Reshaping a nanobody against a DUF2158 domain protein

The target is a DUF2158 domain-containing protein from Pseudomonadota, possibly just one domain of it. Every structure and outcome here is computed, and no binding has been measured.

Target sequence: MKYADGQQIRLGDRVKLGKDENGKVVCLIEVGEYLPGEDWLYLKEGIMTRFPQFGHIHYKKAEEDLQLIARAGEPPK

Starting binder, a 119-residue nanobody: QVQLVESGGGLVQPGGSLRLSCAASGFTLDDYDLYWVRQAPGKGPEWLSHMFVEYDVAKYTDSVKGRFTISRDNAKNTLYLQMNSLKPDDTAVYYCVARNRERASDSYWGQGTQVTVSS

Predicted complex (target, then binder):
């Protein structure tokens, strides 16, 4: 699954949705990868994200307003 | 016109039970991802429980797991939160949220219902 700009979505990515810039990609469901405590594999497809202001959001397809801010362990650009 | 209306809050003693209701109008709940969220004074929102529409699986945060049960009645277009073994720390305004799966930033919130757990 890719962001609207064509970049690959990866586990631990820091993401924004609207004004919430503190989101994180916590589970890559189709490849079976997840952060500790973030097992969402029962959903079969897509990704799971977690935002302080929106809770958990399940994406089957990336939306235009879901944007990559930084990769895990990298400073925001 | 889309609307969510919570009800069933109130004052209850520790160890008591309440059942919250969230009636939806203007849309069908079974097309949306559904959540219960609470907010205590001076704290950020706590996302307690959810049901994703295509999967009849309820999930809970650890602080309420085993005490709270999320459910829905599609015939009444209503979401419920059964709250048992209530504690003073459960005191908050409780909100239901319906999130469009195709526009996740586009979610509907109810007005909230106050739950107060006190002796």
């Amino acid at each position: 699954m890719k962001y609207a700009d064509g970049q690959q979505i990866r586990l631990g990515d820091r993401v924004k949705l609207g004004k919430d810039e503190n989101g994180k990609v916590v589970c890559l469901i189709e490849v079976g990868e997840y952060l500790p405590g973030e097992d969402w594999l029962y959903l079969k497809e897509g990704i799971m994200t977690r935002f302080p202001q929106f809770g958990h959001i399940h994406y089957k397809k990336a939306e235009e307003d879901l944007q990559l801010i930084a990769r895990a362990g990298e400073p925001p650009k | 016109q889309v609307q969510l209306v919570e009800s069933g809050g109130g004052l209850v003693q520790p160890g008591g039970s309440l059942r919250l209701s969230c009636a939806a109008s203007g849309f069908t709940l079974d097309d949306y991802d559904l959540y219960w969220v609470r907010q205590a004074p001076g704290k950020g929102p706590e996302w307690l429980s959810h049901m994703f529409v295509e999967y009849d699986v309820a999930k809970y945060t650890d602080s309420v797991k085993g005490r709270f049960t999320i459910s829905r009645d599609n015939a009444k277009n209503t979401l419920y939160l059964q709250m048992n073994s209530l504690k003073p720390d459960d005191t908050a305004v409780y909100y239901c949220v319906a999130r469009n799966r195709e526009r996740a930033s586009d979610s509907y919130w109810g007005q909230g219902t106050q739950v107060t757990v006190s002796s």

Residues are numbered sequentially along each chain, not by an antibody scheme. In the starting model, the binder's Y35 and R99 hydrogen-bond to the backbone of a target strand, at H56 and F54, while framework residue W47 rests on target Q53, F54 and G55. On one side, CDR2 covers the target's W40 and the helical residues Y42 and L43. On the other, CDR3 reaches target L17, I57, Y59, E63 and D65.

Each round makes one or more swaps in the binder and compares the variant with the parent, the best design so far.

Round 1. Is K59Y, in CDR2, predicted to strengthen the binder's hold on the target?

Result: Yes, by a large margin. The lysine lies against target W40 and Y42; the tyrosine keeps W40 and trades Y42 for H56. A flat ring probably fits these two aromatic neighbors better than a flexible, charged chain. This variant becomes the parent.

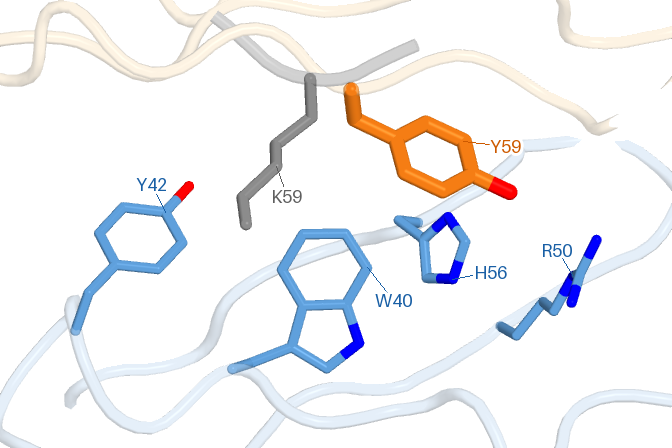
K59Y near target W40, Y42, R50 and H56, with the old side chain gray, the new one orange and target residues blue. In every panel, a dashed line is a polar contact in that particular model; a bond that most other predictions lack is treated as absent in the text.

Round 2. Is Y59V expected to be deleterious to binding?

Result: Yes, severely so in the prediction. Valine still touches target W40 but loses H56, and binder Y55 comes away from target Y42. Being hydrophobic seems insufficient here without a ring's reach. The parent keeps its tyrosine.

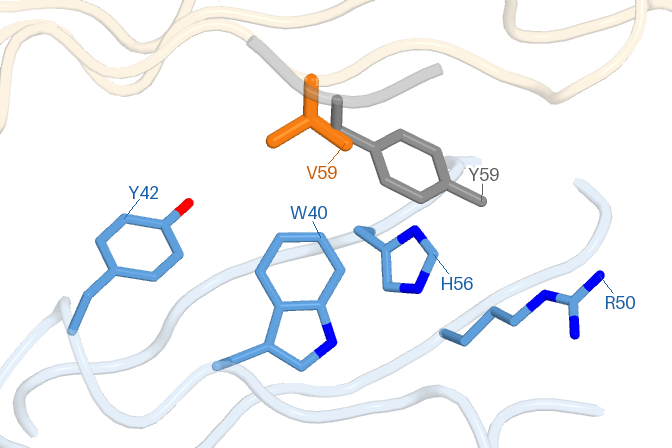
Y59V with target W40, Y42, R50 and H56.

Round 3. Does Y59I, together with R99H, R101G and E102I in CDR3, raise predicted binding?

Result: It doesn't; it lowers it. The binder adopts a different pose, with I59 on target A72, H99 on P75 and P76, G101 bonded through its backbone to R14, and I102 on E21. The original contacts of positions 59 and 99 are gone, but no single swap can be blamed. None is kept.

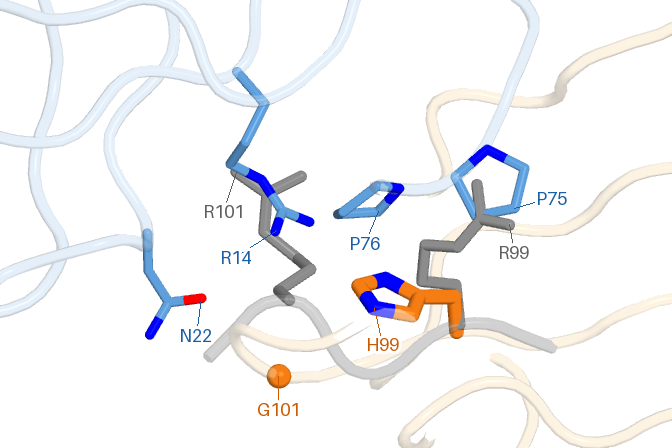
R99H and R101G with target R14, N22, P75 and P76, the parent laid onto the new pose.

Round 4. Does R99D strengthen the modelled hold on the target?

Result: No, predicted binding gets far weaker, and the variant cannot be placed with confidence. Arginine donates a hydrogen bond to the backbone of target F54 and lies along F54 and I57. Short, negatively charged aspartate is poorly equipped for either job. R99 stays.

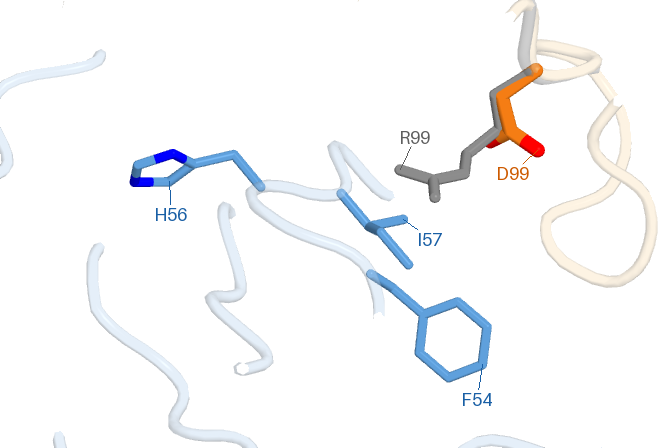
R99D laid onto the parent's pose, beside target F54, H56 and I57.

Round 5. Is F52P, in CDR2, predicted to be deleterious?

Result: Yes, strongly. Phenylalanine nestles against target L43, M48 and H58, whereas proline makes no lasting contact. The pose shifts, binder H50 leaves target H56, and binder Y55 and S105 lose their hydrogen bonds. Losing the ring and constraining the backbone may both contribute. The swap is dropped.

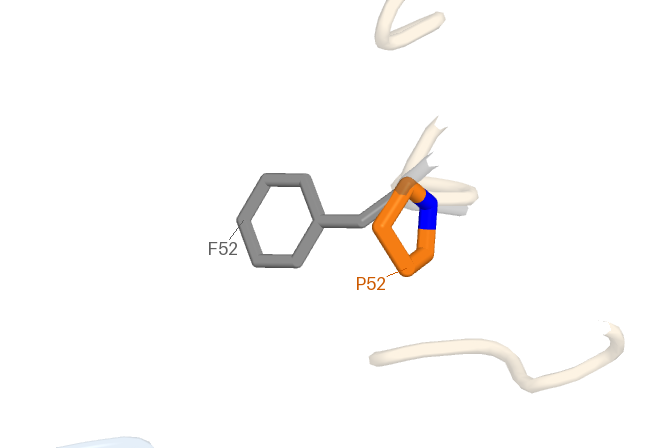
F52P, with the parent laid onto the new pose and no target residue near enough to draw.

Round 6. Does S105I, in CDR3, raise computed binding?

Result: It does. Serine's hydrogen bond to target D65 gives way to isoleucine resting on L17 and F54, a nonpolar patch that likely prefers a nonpolar partner. Binder R103 now forms a salt bridge with D65, and binder R101 hydrogen-bonds to target H58. The swap joins the parent.

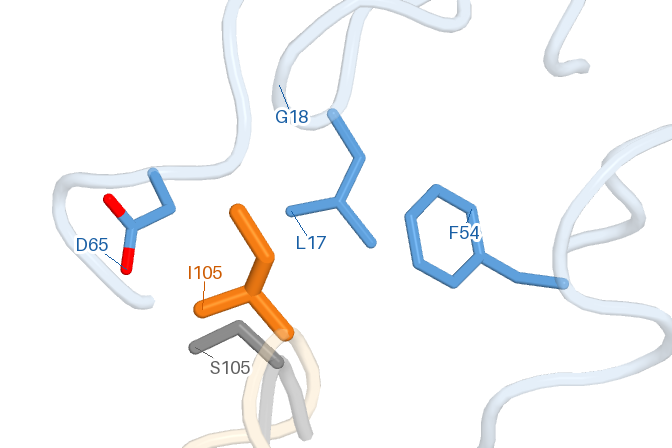
S105I among target L17, G18, F54 and D65.

Round 7. Is Y59K expected to tighten the hold of this new parent?

Result: No, predicted binding gets weaker. Lysine again touches target W40 and Y42 and gives up H56. This reverses round 1 and supports the same preference for a ring, now with I105 present. The tyrosine stays.

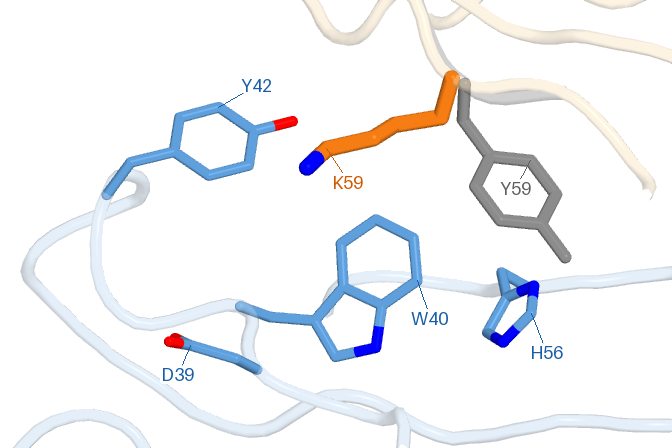
Y59K with target D39, W40, Y42 and H56.

Round 8. Is the set F52M, R99H, R101K and R103L deleterious in the model?

Result: Yes, predicted binding falls sharply, and no reliable pose emerges. The set replaces the ring on target L43, M48, H56 and H58, along with the arginines bonded to F54, H58 and D65. Earlier single swaps make positions 52 and 99 suspects, but the effects cannot be separated. The parent stands.

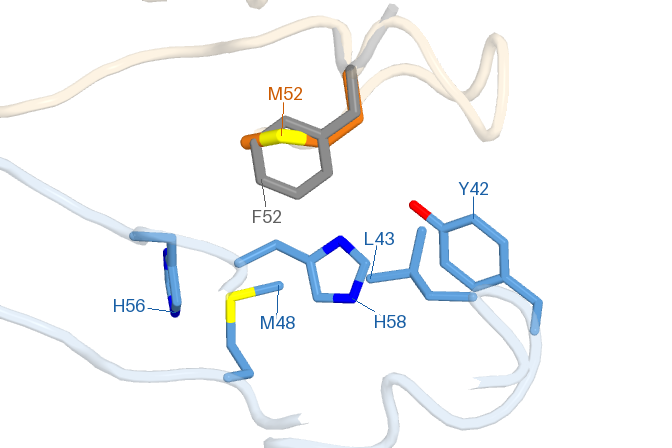
F52M laid onto the parent's pose, near target Y42, L43, M48, H56 and H58.

Round 9. Do E54K and Y59W in CDR2, with R101I and A104K in CDR3, raise predicted binding?

Result: They do. Binder K104 keeps alanine's contacts with target I57 and Y59 and its backbone bond to E63, and adds packing and a salt bridge with E63, plus a hydrogen bond to the H58 backbone. Binder W59 covers target W40 and H56, as tyrosine did.

R101I gives up a hydrogen bond to target H58 but removes a positive charge near target K60, while E54K sacrifices a salt bridge to that lysine. The gain belongs to the group, and all four swaps are carried forward.

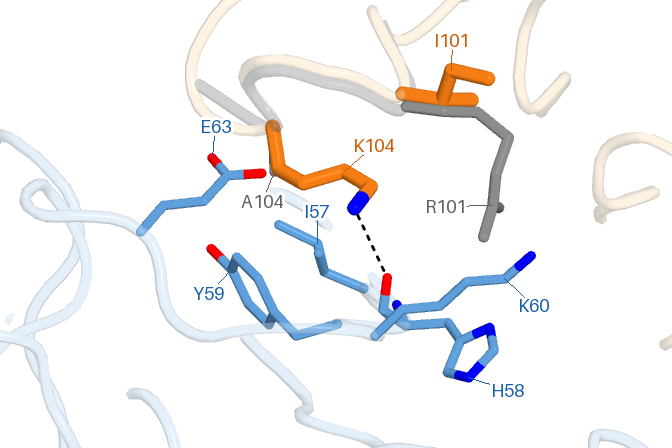
A104K and R101I with target I57, H58, Y59, K60 and E63.

Round 10. Is Y55L, in CDR2, predicted to strengthen the hold?

Result: No, modelled binding gets much weaker. Tyrosine sits on target Y42 and L43 and hydrogen-bonds to the L43 backbone; leucine keeps only Y42. Binder P45, F52 and I105 also lose touch with target Q53, H56 and D65, respectively, suggesting that the disturbance spreads beyond the helix. Leucine is not kept.

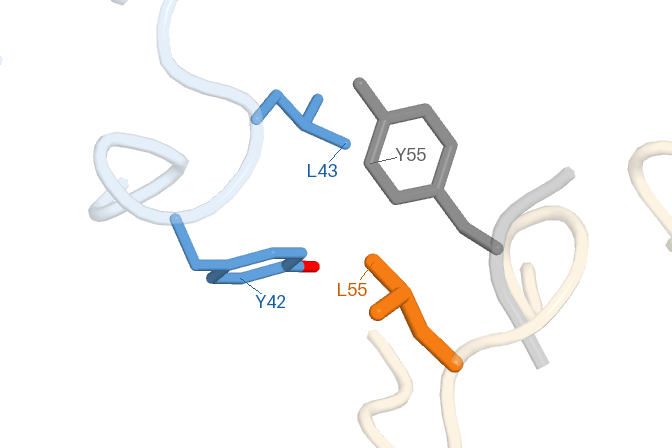
Y55L beside target Y42 and L43.

Round 11. Is Y35R in CDR1, combined with F52S, R103Y and I105F, expected to be deleterious?

Result: Yes, predicted binding drops steeply. Binder R35 preserves the bond to the target's H56 backbone, but S52 touches Y42 in place of L43, M48 and H56. Binder Y103 loses the D65 salt bridge, F105 retains only L17, and R99 no longer lies on F54 and I57. New contacts with target R50 and H56 apparently cannot compensate. The set is discarded.

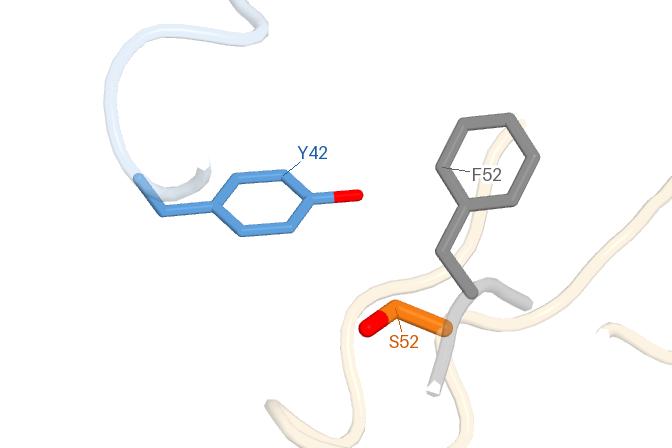
F52S near target Y42, with the parent laid onto the new pose.

Round 12. Does R99L raise computed binding?

Result: It doesn't; it lowers it greatly, leaving the pose uncertain. Leucine might suit the nonpolar side chains of target F54 and I57, but its side chain cannot hydrogen-bond to the F54 backbone. Taken with R99D, this suggests the site needs arginine's combination of length and hydrogen-bond donors. R99 remains.

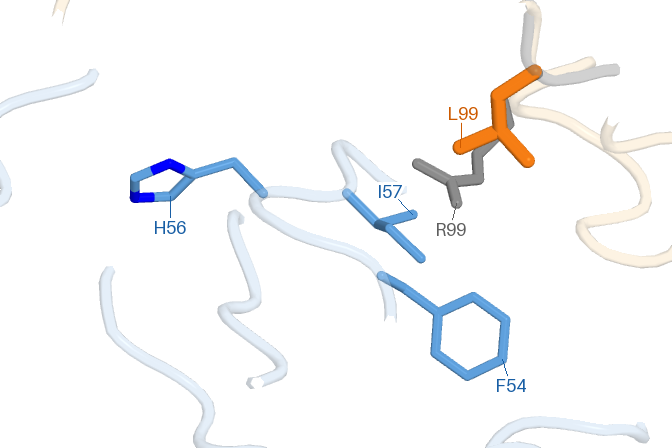
R99L laid onto the parent's pose, beside target F54, H56 and I57.

Round 13. Are Y35R, Y55K, I101N and I105V together predicted to strengthen the hold?

Result: No, computed binding gets far weaker. In a different pose, binder K55 leaves the target helix to touch E63 and pair with D65, while R35, N101 and V105 find no stable partners. The new salt bridge seems a poor exchange for the lost strand bond and nonpolar contacts. The parent is unchanged.

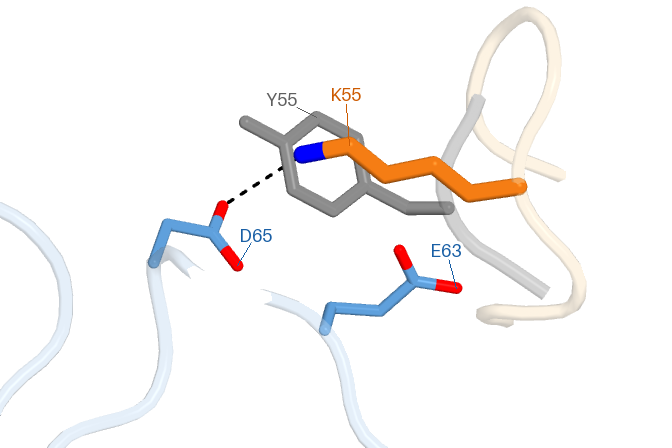
Y55K with target E63 and D65, the parent laid onto the new pose.

Round 14. Is the CDR3 set R99M, R103Q, K104S and I105V deleterious in the prediction?

Result: Yes, heavily, and the model finds no dependable placement. Three positive side chains disappear: one bonded to the target's F54 backbone and two paired with its D65 and E63. Replacing R99 might be enough to explain the drop, though this round cannot show that. Nothing is carried forward.

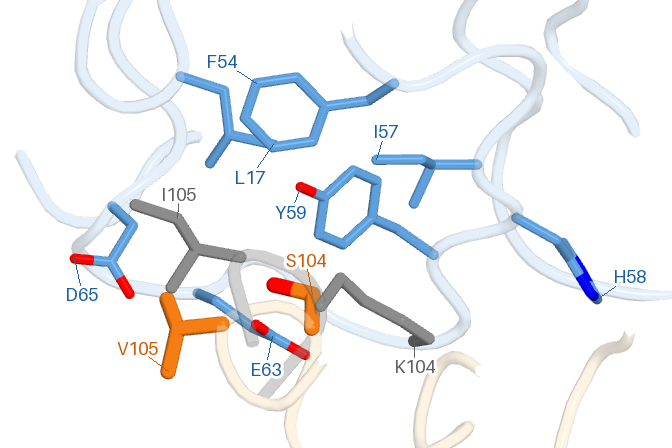
K104S and I105V laid onto the parent's pose, near target L17, F54, I57, Y59, E63 and D65.

Round 15. Do F52E, R103Y, K104M and I105K raise modelled binding?

Result: They don't; they lower it sharply, with no trustworthy pose even though R99 is present. Charges replace the nonpolar groups that face target L43 and M48 on one side and L17 and F54 on the other. Neutral residues replace the partners of target D65 and E63. Any of these mismatches could contribute, and the parent stays.

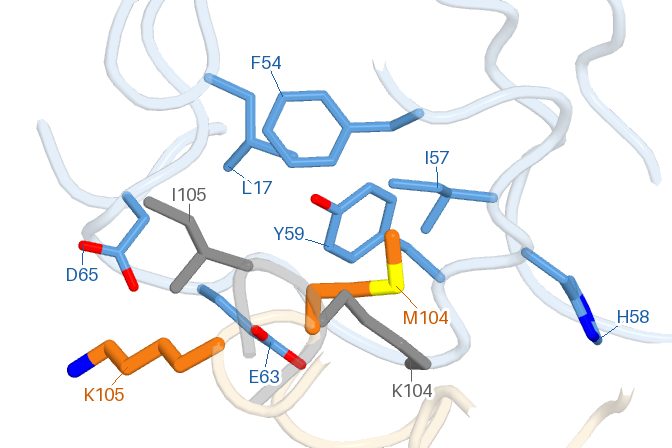
K104M and I105K laid onto the parent's pose, near target L17, F54, I57, Y59, E63 and D65.

Round 16. Is Y55V expected to strengthen the hold?

Result: Yes, it strengthens predicted binding. Valine keeps target L43 but gives up Y42 and the backbone hydrogen bond, so that bond appears dispensable. Binder F52 also loses L43, and binder V57 slips away from Y42. The contacts don't explain the gain, although valine does retain the L43 contact that leucine lost. The swap joins the parent.

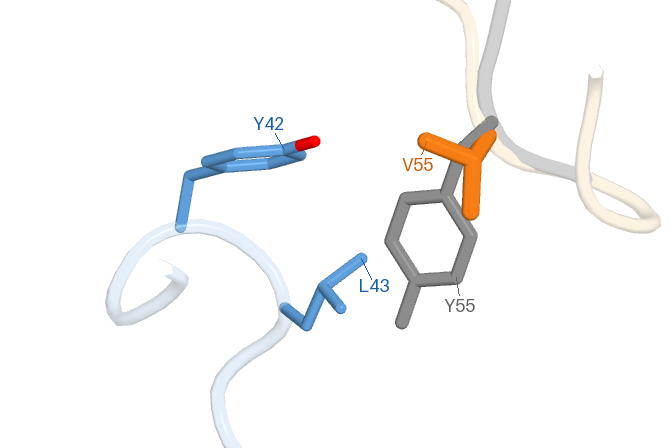
Y55V beside target Y42 and L43.

Round 17. Are V57F and W59K in CDR2, with K104A and S107L in CDR3, predicted to be deleterious?

Result: Yes, very much so. Binder F57 settles on target Y42, L107 reaches F54, and K59 bonds to the D39 backbone. However, binder positions 50, 52 and 59 all lose target H56, W47 loses its bond to the P52 backbone, and A104 cannot form the E63 salt bridge. The peripheral additions seem not to repay these losses. All four swaps are dropped.

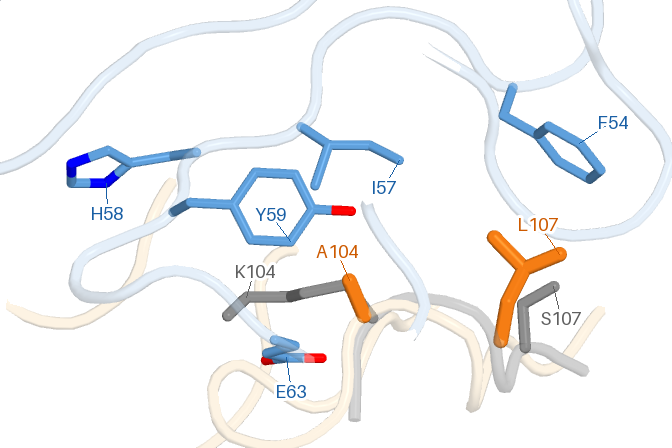
K104A and S107L with target F54, I57, H58, Y59 and E63.

Round 18. Does K104Q raise predicted binding?

Result: It doesn't; it lowers it greatly. Lysine lies across target I57 and Y59 and holds E63 through both a salt bridge and a backbone bond; glutamine merely grazes E63. The pose shifts, separating binder P45 from target Q53 and binder F52 from H56. Since alanine keeps the packing and backbone bond in earlier designs, lost charge is probably only part of the cause. K104 stays.

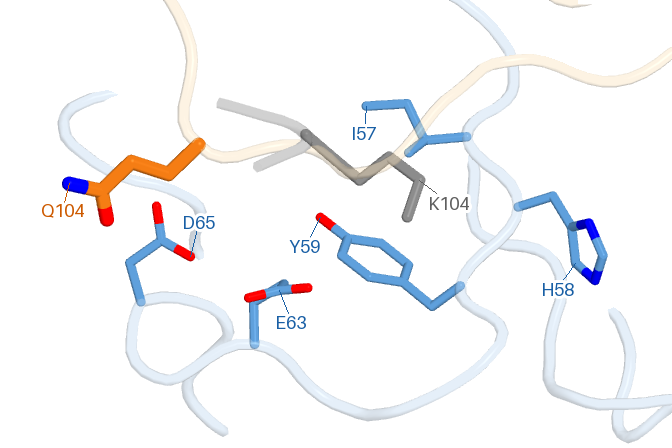
K104Q with target I57, H58, Y59, E63 and D65.

Round 19. Does E102A, in CDR3, strengthen the computed hold?

Result: No, predicted binding stays roughly where it is. Both glutamate and alanine only brush target E63, so this side chain probably contributes little. The parent is retained.

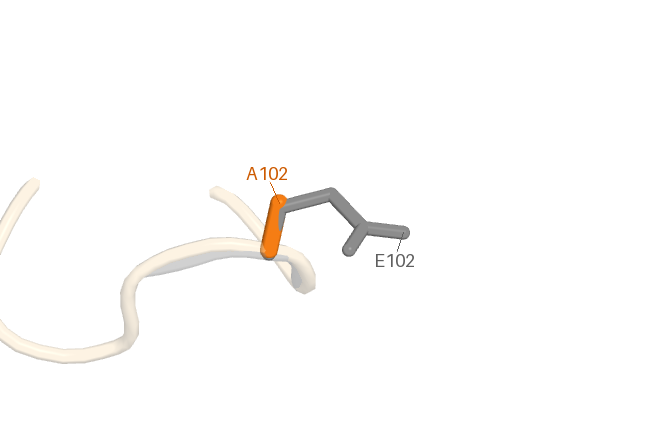
E102A, with no target residue near enough to draw.

The best design overall comes from round 16 and carries E54K, Y55V, K59W, R101I, A104K and S105I relative to the start. It is predicted to bind far better than the starting nanobody, with a confidently modelled interface.

Final binder: QVQLVESGGGLVQPGGSLRLSCAASGFTLDDYDLYWVRQAPGKGPEWLSHMFVKVDVAWYTDSVKGRFTISRDNAKNTLYLQMNSLKPDDTAVYYCVARNIERKIDSYWGQGTQVTVSS

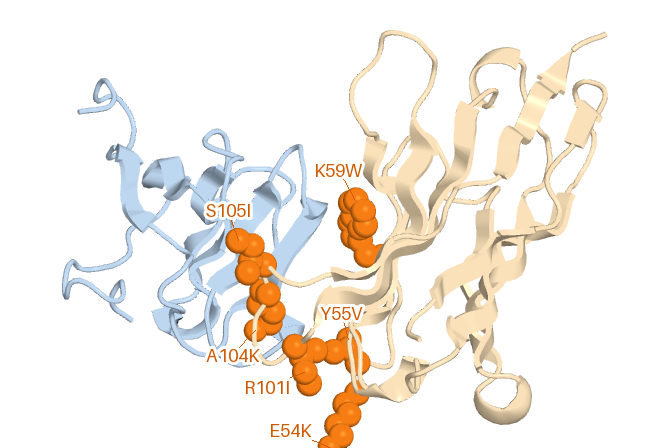
The whole final complex, with the target pale blue, the binder pale orange and side chains that differ from the start as orange spheres.

What does this target want from a binder? The predictions favor a firm grip on its strand from F54 to Y59. Binder R99 supplies a backbone hydrogen bond and packing there, and both single replacements fare badly. Binder Y35, W47 and H50 also line this region, though none is tested alone.

In CDR2, the predictions favor aromatic rings: phenylalanine at 52 against target M48, H56 and H58, and tyrosine or tryptophan at 59 against W40 and H56. At binder position 55, beside target L43, valine does best and leucine much worse than tyrosine, so exact shape seems to matter.

In CDR3, they favor isoleucine at 105 on the target's L17 and F54, and lysine at 104 lying over I57 and Y59 to reach E63. Binder R103 complements target D65, although its contribution is never isolated, while position 102 tolerates alanine.

The predictions argue against replacing R99, putting proline at 52, valine or lysine at 59, or glutamine at 104, and against trading the contacts around target H56 for new ones at the edge of the site.